The binder covers an exposed strand on its target, a thioesterase family protein from Mycolicibacterium, along with the loop leading into that strand and a neighbouring helix.

Target sequence: MAEPVTFGPFEHQVGIEDTARVLGSGALEVLGTPRMLAWLEHATCHVMSTELEDTHTSLGVRVEVDHLRPSAVGSTVAITVRIESRSPKSVTFVVDAVSPDRPDKPLASGRITRAIVHTEDFLRRL

Starting minibinder, 64 residues: MIYIFKNAKSAKVKKTKEGLFIQIIDKKGKPFNMVGFSKSILKKYDVKVYKDEDGNVVVKKERK

This is the structural model for those sequences.
Amino acid sequence: MAEPVTFGPFEHQVGIEDTARVLGSGALEVLGTPRMLAWLEHATCHVMSTELEDTHTSLGVRVEVDHLRPSAVGSTVAITVRIESRSPKSVTFVVDAVSPDRPDKPLASGRITRAIVHTEDFLRRL
Amino acid sequence: MIYIFKNAKSAKVKKTKEGLFIQIIDKKGKPFNMVGFSKSILKKYDVKVYKDEDGNVVVKKERK
């Protein structure tokens, strides 16, 4: 019965260091897909940090995201995420990115799954 | 840019090395949303959090 809770926006401004050219993911000075994915994942990480006890953390384990439109240096990306499903060991988020000026034209959309782990136990097994 | 949160009692502001994060608290004291601004936003913008005349929590981003 509970409605899914949407978190955000989480805002970032595209800098030169975020471009595909600098990241090595393309030739152009536009927001690189790896950076977009990192920003989307970071939003899900922030949400999980409010949900978990200090003994636990989460790890991104699956990313299914379309990078739909380019973002120029100096532009703003606003990210929202919501929990779609949860099990004892994982949470799946629906993630979206828009320009605040053009919220009707998505920049990226998809799903990110995070695994829930006990931090010390996970690190001991590396 | 202005983000208005109706049905909110307060906001909890946390400044970190990654940016500014604002947790939006409902009237029962429970968080139900979060707004974040990375360092790159904060270099160019001031962010203000306040209650408007109707008691809504407002998060306003203004260019410096």
């Amino acid at each position: 019965m509970a409605e899914p809770v949407t978190f955000g926006p989480f805002e970032h401004q595209v800098g030169i260091e975020d471009t595909a050219r600098v990241l090595g993911s393309g030739a152009l000075e536009v927001l690189g897909t790896p950076r977009m994915l990192a920003w989307l994942e970071h939003a899900t990480c922030h949400v999980m940090s409010t949900e978990l006890e200090d003994t636990h953390t989460s790890l991104g384990v699956r990313v299914e995201v379309d990078h739909l439109r380019p973002s120029a240096v100096g532009s703003t990306v606003a990210i929202t995420v919501r929990i779609e499903s949860r099990s004892p060991k994982s949470v799946t988020f629906v993630v979206d990115a828009v320009s605040p000026d053009r919220p009707d034209k998505p920049l990226a959309s998809g799903r990110i799954t995070r695994a829930i782990v006990h931090t010390e136990d996970f690190l001991r097994r590396l | 840019m202005i983000y208005i949160f109706k049905n909110a009692k307060s906001a909890k502001v946390k400044k970190t090395k990654e940016g500014l994060f604002i947790q939006i608290i409902d009237k029962k004291g429970k968080p139900f949303n979060m707004v974040g601004f990375s360092k790159s936003i904060l270099k160019k913008y001031d962010v203000k959090v306040y209650k408007d005349e109707d008691g809504n929590v407002v998060v306003k981003k203004e260019r410096k």

The binder's fourth strand pairs with the target backbone from Gly8 to Glu11. All structures and outcomes here are computed predictions, untested by experiment. Each candidate is built on the current lead, initially the starting design, and substitutions are always in the binder.

Q: Gly36 hydrogen-bonds to the backbone of target Pro9 and Glu11, and binder Lys61 forms a salt bridge with that glutamate. What consequence does G36A/K61R have for predicted binding?

A: Predicted binding becomes stronger, making this the current lead. Ala36 adds contact with target Phe10, while Arg61 keeps the salt bridge and lies against target Glu11. Either addition could account for the gain.

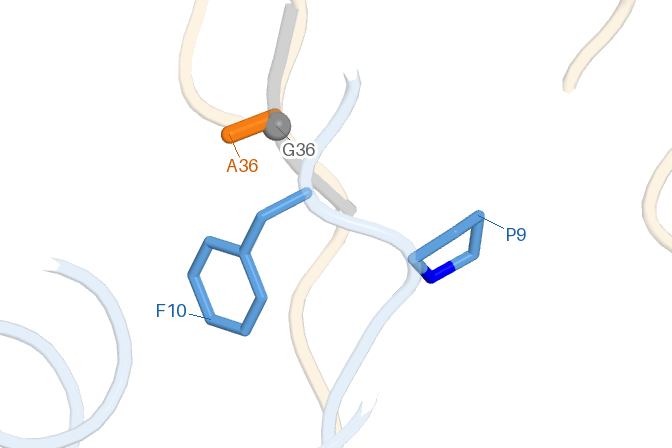
G36A beside target Pro9 and Phe10, with the old side chain gray, the new one orange and target residues blue. Only one of the repeated predictions is pictured each time, with dashes for its possible hydrogen bonds; the discussion ignores those that don't recur across predictions.

Q: Ser38 hydrogen-bonds to the backbone of target Glu11 and touches target His12. Does S38N bring stronger modelled binding than the current lead's?

A: No, modelled binding weakens. Asn38 keeps the strand pairing and bonds to target His12, but serine's additional backbone bond disappears, as does the bond from binder Ser40 to target Gln13. The shorter serine probably fits better.

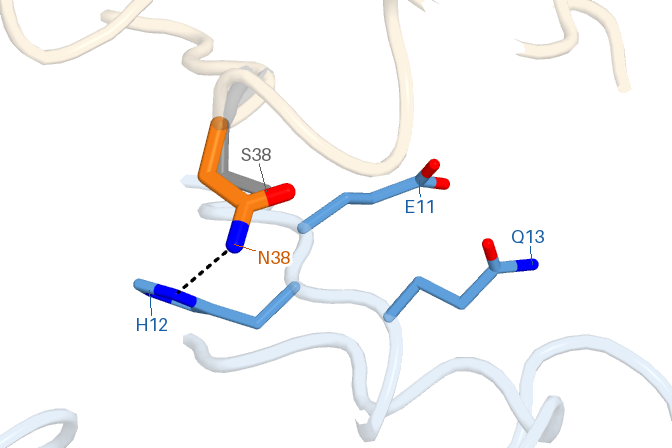
S38N with target Glu11, His12 and Gln13.

Q: Tyr3 rests against target Pro9 and Glu11, hydrogen-bonding to the latter. Does Y3K weaken predicted binding?

A: No, predicted binding looks unaffected, and the lead stands. Lys3 bonds to the backbone of target Gly8 instead, which may offset the lost contacts.

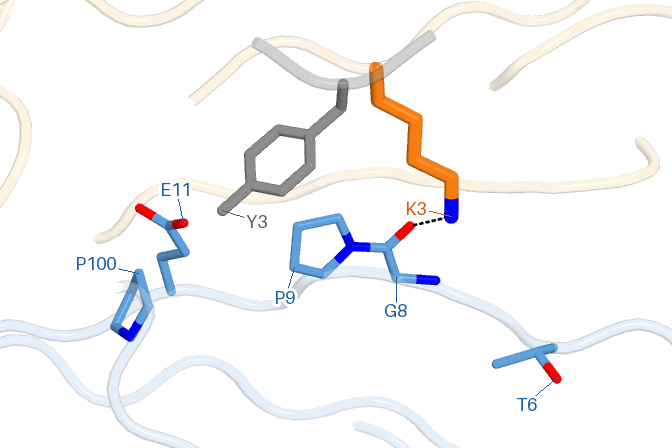
Y3K with target Gly8, Pro9 and Glu11.

Q: Met34 contacts target Phe7, Phe10 and His46. Is M34A worth making?

A: Probably not; binding is predicted to fall. Ala34 keeps its backbone pairing but reaches only Phe10 among those rings, suggesting that this patch needs a larger hydrophobic side chain.

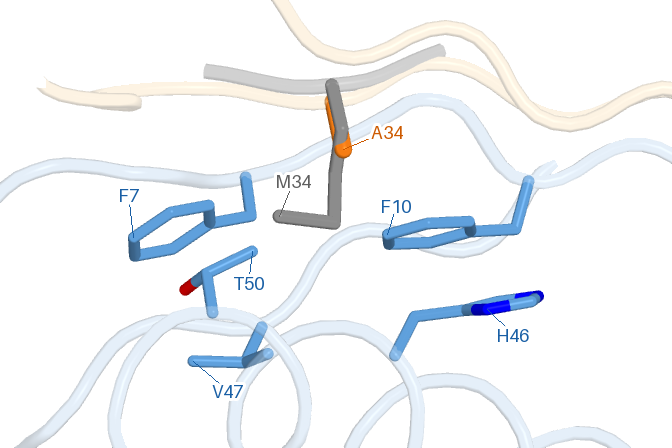
M34A facing target Phe7, Phe10 and His46.

Q: Met1 touches target Pro100, Glu18 hydrogen-bonds to target His42, Pro31 has no lasting contact, and Met34 covers the aromatic patch. What does M1S/E18L/P31V/M34I do to predicted binding?

A: Essentially nothing in the prediction, so it is not kept. Ser1 loses its contact, Leu18 leans on target His42, Val31 meets target Thr50, and Ile34 covers the patch plus target Val47. Gains and losses may cancel.

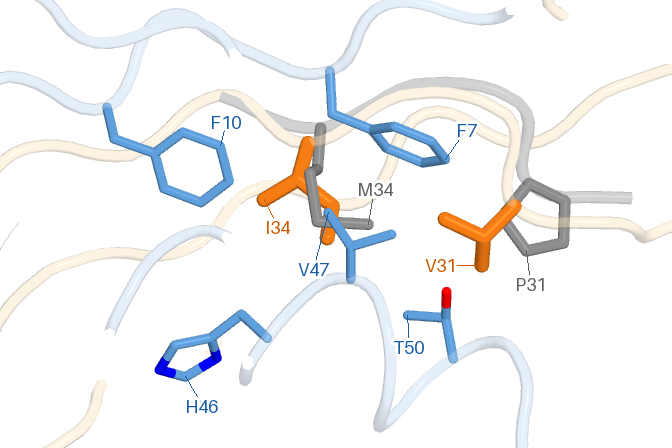
M34I and P31V near target Phe10, His46, Val47 and Thr50.

Q: Phe32 grazes target Val5 to Phe7, Met34 covers the aromatic patch, Ser40 bonds to target Gln13's backbone, and Ile41 contacts target Glu11 to Gln13 and Thr76. Does F32S/M34Q/S40Q/I41N strengthen modelled binding?

A: No, modelled binding weakens greatly, and no reliable bound arrangement emerges. Replacing hydrophobic side chains with polar ones plausibly contributes, though no single substitution can be blamed.

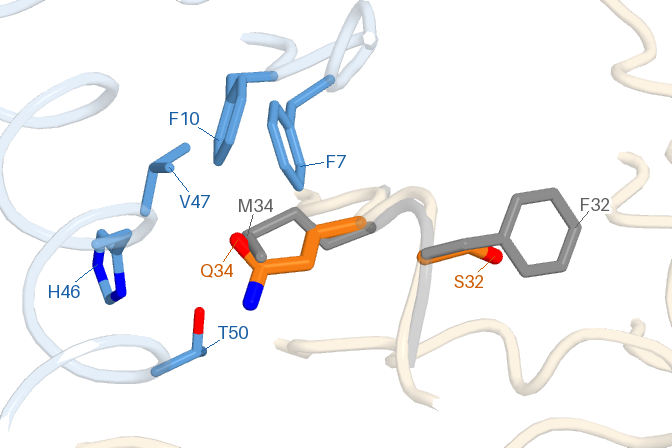
M34Q and F32S overlaid on the earlier design's pose, near target Phe7, Phe10 and His46.

Q: Phe37, in the pairing strand, lies against target Glu11. Does F37K weaken predicted binding?

A: Yes, a large drop is predicted. The binder sits differently, and Lys37 finds no stable partner despite having a charge complementary to glutamate. The ring may support the binder's shape at the interface.

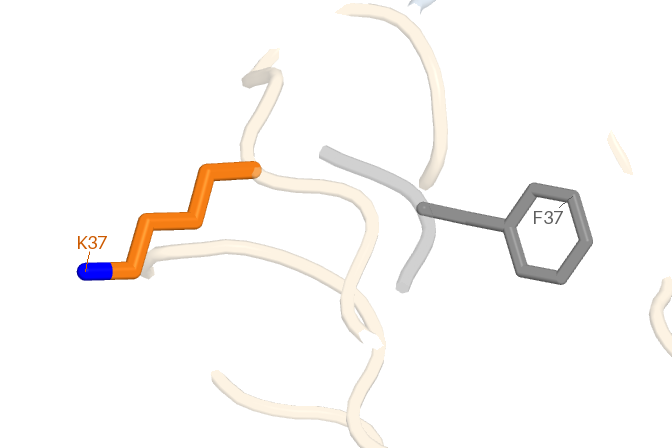
F37K, with the old binder overlaid on the new pose and no target residue near enough to draw.

Q: Ala36 touches target Phe10, and Ser40, in the binder's helix, bonds to target Gln13's backbone. Is A36L/S40T worth making?

A: Probably not; predicted binding falls sharply, and the binder cannot be placed with confidence. Either branched side chain might fit poorly so near the target backbone, but their effects cannot be separated.

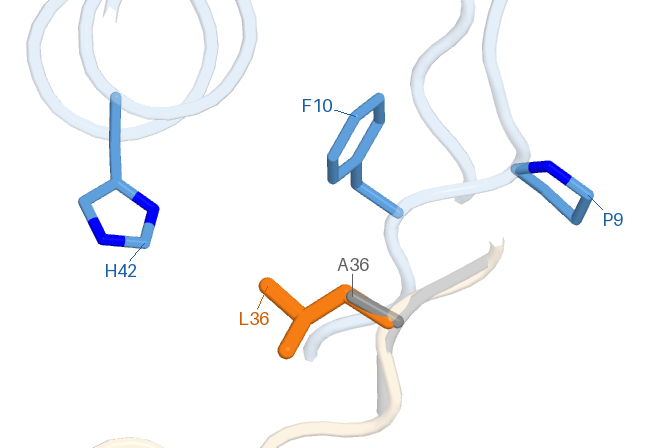
A36L overlaid on the earlier design's pose, with target Pro9, Phe10 and His42.

Q: Phe5 brushes target Gly8, Asn33 bonds to the backbone of target Thr6 and Gly8, and Ala36 and Ser40 meet target Phe10 and Gln13 respectively. What consequence is expected from F5W/N33R/A36R/S40Y?

A: Predicted binding becomes much weaker, with no dependable placement. Every replacement is larger, so crowding is plausible, as is the loss of hydrogen bonds.

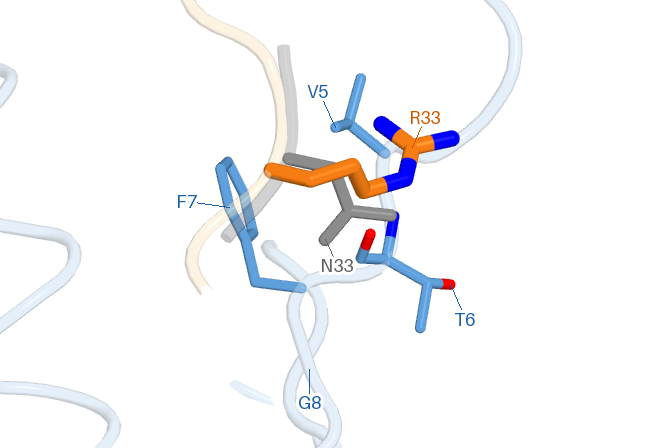
N33R overlaid on the earlier design's pose, beside target Val5 to Gly8.

Q: Glu18 bonds to target His42, Met34 and Ala36 share target Phe10, and Arg61 pairs with target Glu11. Does E18F/M34I/A36G/R61Y bring stronger predicted binding?

A: No, predicted binding weakens greatly. Phe18 touches target His42 and Ile34 reaches further along the target helix, but Gly36 loses target Phe10, and Tyr61 trades the salt bridge for a hydrogen bond. Those losses may contribute, though neither is isolated.

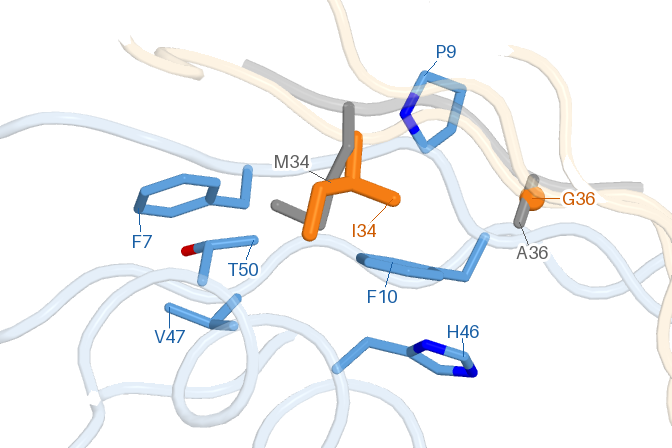
M34I and A36G with target Phe7, Pro9, Phe10 and His46.

Q: Ala36 presents its methyl group to target Phe10. Does A36F weaken modelled binding?

A: No, it greatly strengthens modelled binding and becomes the current lead. Phe36 preserves the backbone pairing and contacts target Phe10, His12 and His42. Its flat ring probably fills space among these rings. Bulk alone may not suffice, given the leucine and arginine candidates, although both carried other substitutions.

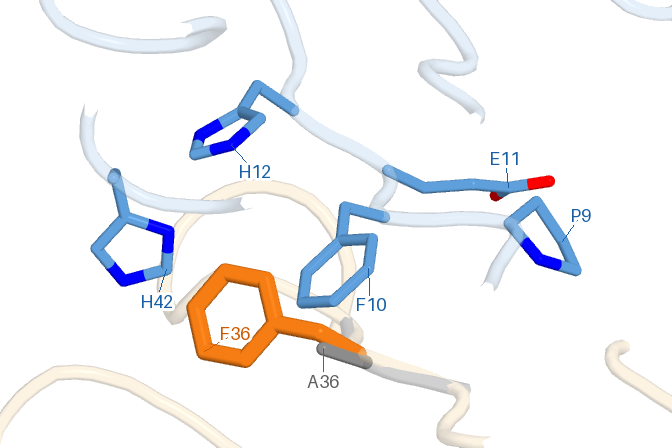
A36F with target Phe10, His12 and His42.

Q: Phe21, in the third strand, rests on target His42 and His46. Is F21I worth making?

A: Probably not; a steep fall in binding is predicted. Ile21 makes no persistent contact, and the binder shifts position. A broad ring seems to span these helix histidines better than a shorter, branched side chain.

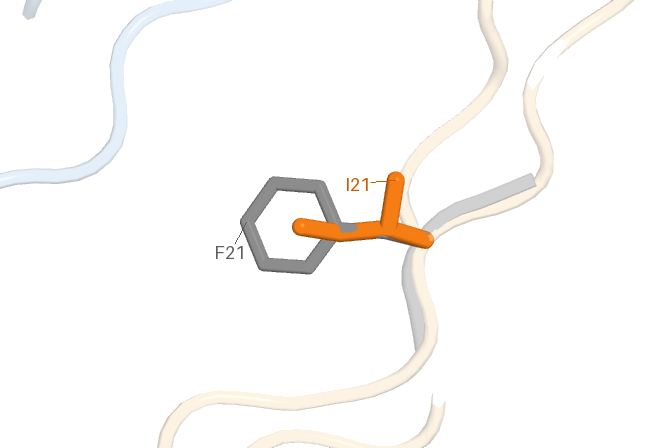
F21I, with the old binder overlaid on the new pose and no target residue within drawing range.

Q: Lys44, in the binder's helix, lies against target Gln13. What consequence does K44Q have for predicted binding?

A: None to speak of is predicted, and the lead stays. Gln44 only skims target Gln13, suggesting that this contact contributes little.

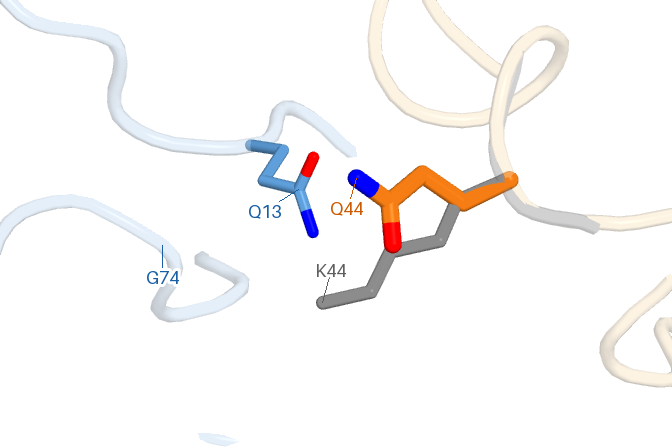
K44Q near target Gln13 and Gly74.

Q: Lys9 has no regular target partner, Phe36 sits among the target's rings, Lys44 touches target Gln13, and Arg61 pairs with target Glu11. Does K9D/F36G/K44G/R61K strengthen predicted binding?

A: No, predicted binding is far weaker. Gly36 retains only backbone pairing, Asp9 and Gly44 make no lasting contact, and Lys61 keeps the salt bridge. Losing the ring is the likeliest cause, given the effect of A36F alone, though glycine could also loosen the helix.

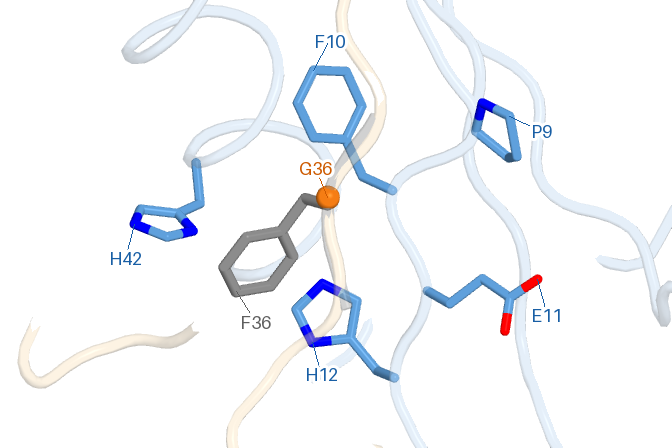
F36G with target Phe10, His12 and His42.

Q: Met1 touches target Pro100, while binder Pro31, Lys43 and Lys60 lack stable target contacts. Does M1R/P31V/K43E/K60E weaken predicted binding?

A: No, it strengthens predicted binding and becomes the current lead. Arg1 still touches target Pro100, bonds to its backbone and forms a salt bridge with target Asp101. Val31 meets target Thr50, while neither glutamate engages the target. The new contacts probably help, but their shares are unknown.

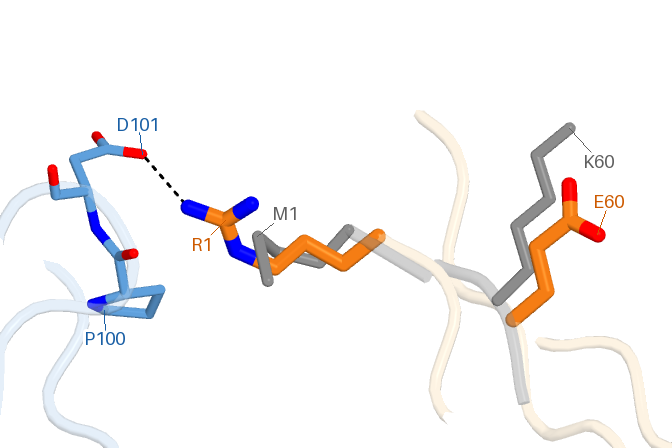
M1R and K60E, with target Pro100 and Asp101.

Q: Lys15 makes no sustained target contact, and Asn33 bonds to the backbone of target Thr6 and Gly8. Is K15E/N33A worth making?

A: Probably not; binding is predicted to fall heavily. Ala33 merely grazes target Phe7, and Glu15 remains unengaged. Losing the amide's hold on the target loop is the likely cause, although the charge reversal may contribute.

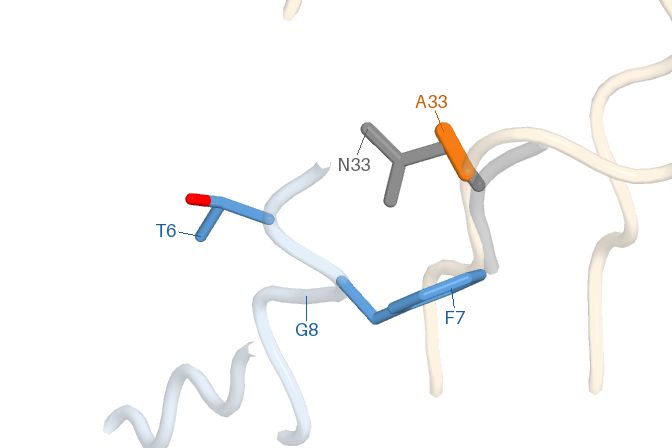
N33A beside target Thr6, Phe7 and Gly8.

The best design overall carries M1R/P31V/G36F/K43E/K60E/K61R and is predicted to bind far better than the start.

Final sequence: RIYIFKNAKSAKVKKTKEGLFIQIIDKKGKVFNMVFFSKSILEKYDVKVYKDEDGNVVVERERK

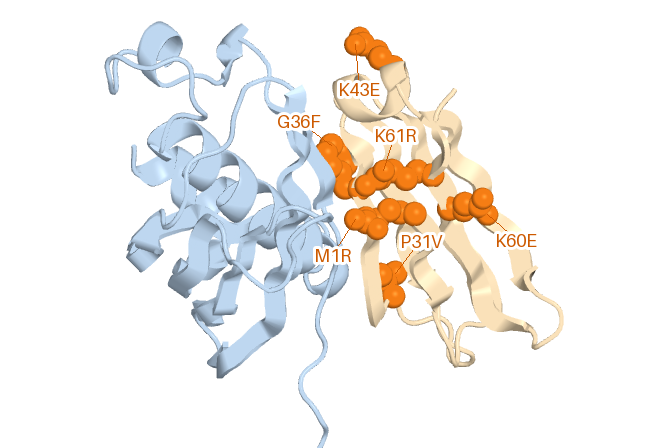
The final complex, with the target pale blue, the binder pale orange and side chains that differ from the start as orange spheres.

The predictions favor a binder strand paired with target Gly8 to Glu11, with hydrophobic side chains covering the adjacent rings. The clearest support is for binder Phe36 against target Phe10, His12 and His42, binder Phe21 against target His42 and His46, and binder Phe37 beside target Glu11. Position 34 prefers a sizeable hydrophobic residue, methionine or possibly isoleucine.

Around that centre, the predictions favor small polar binder residues that bond to the target backbone: Ser38 and, on evidence from combined substitutions, Asn33 and Ser40. Similarly indirect evidence supports binder Ile41, Val31 near target Thr50, and arginines at 1 and 61 facing target Asp101 and Glu11. Binder positions 3 and 44 appear more tolerant. The changes to avoid are removing the rings at 21, 36 or 37, trimming 33 or 34 to alanine, and enlarging Ser38 or, less certainly, Ser40.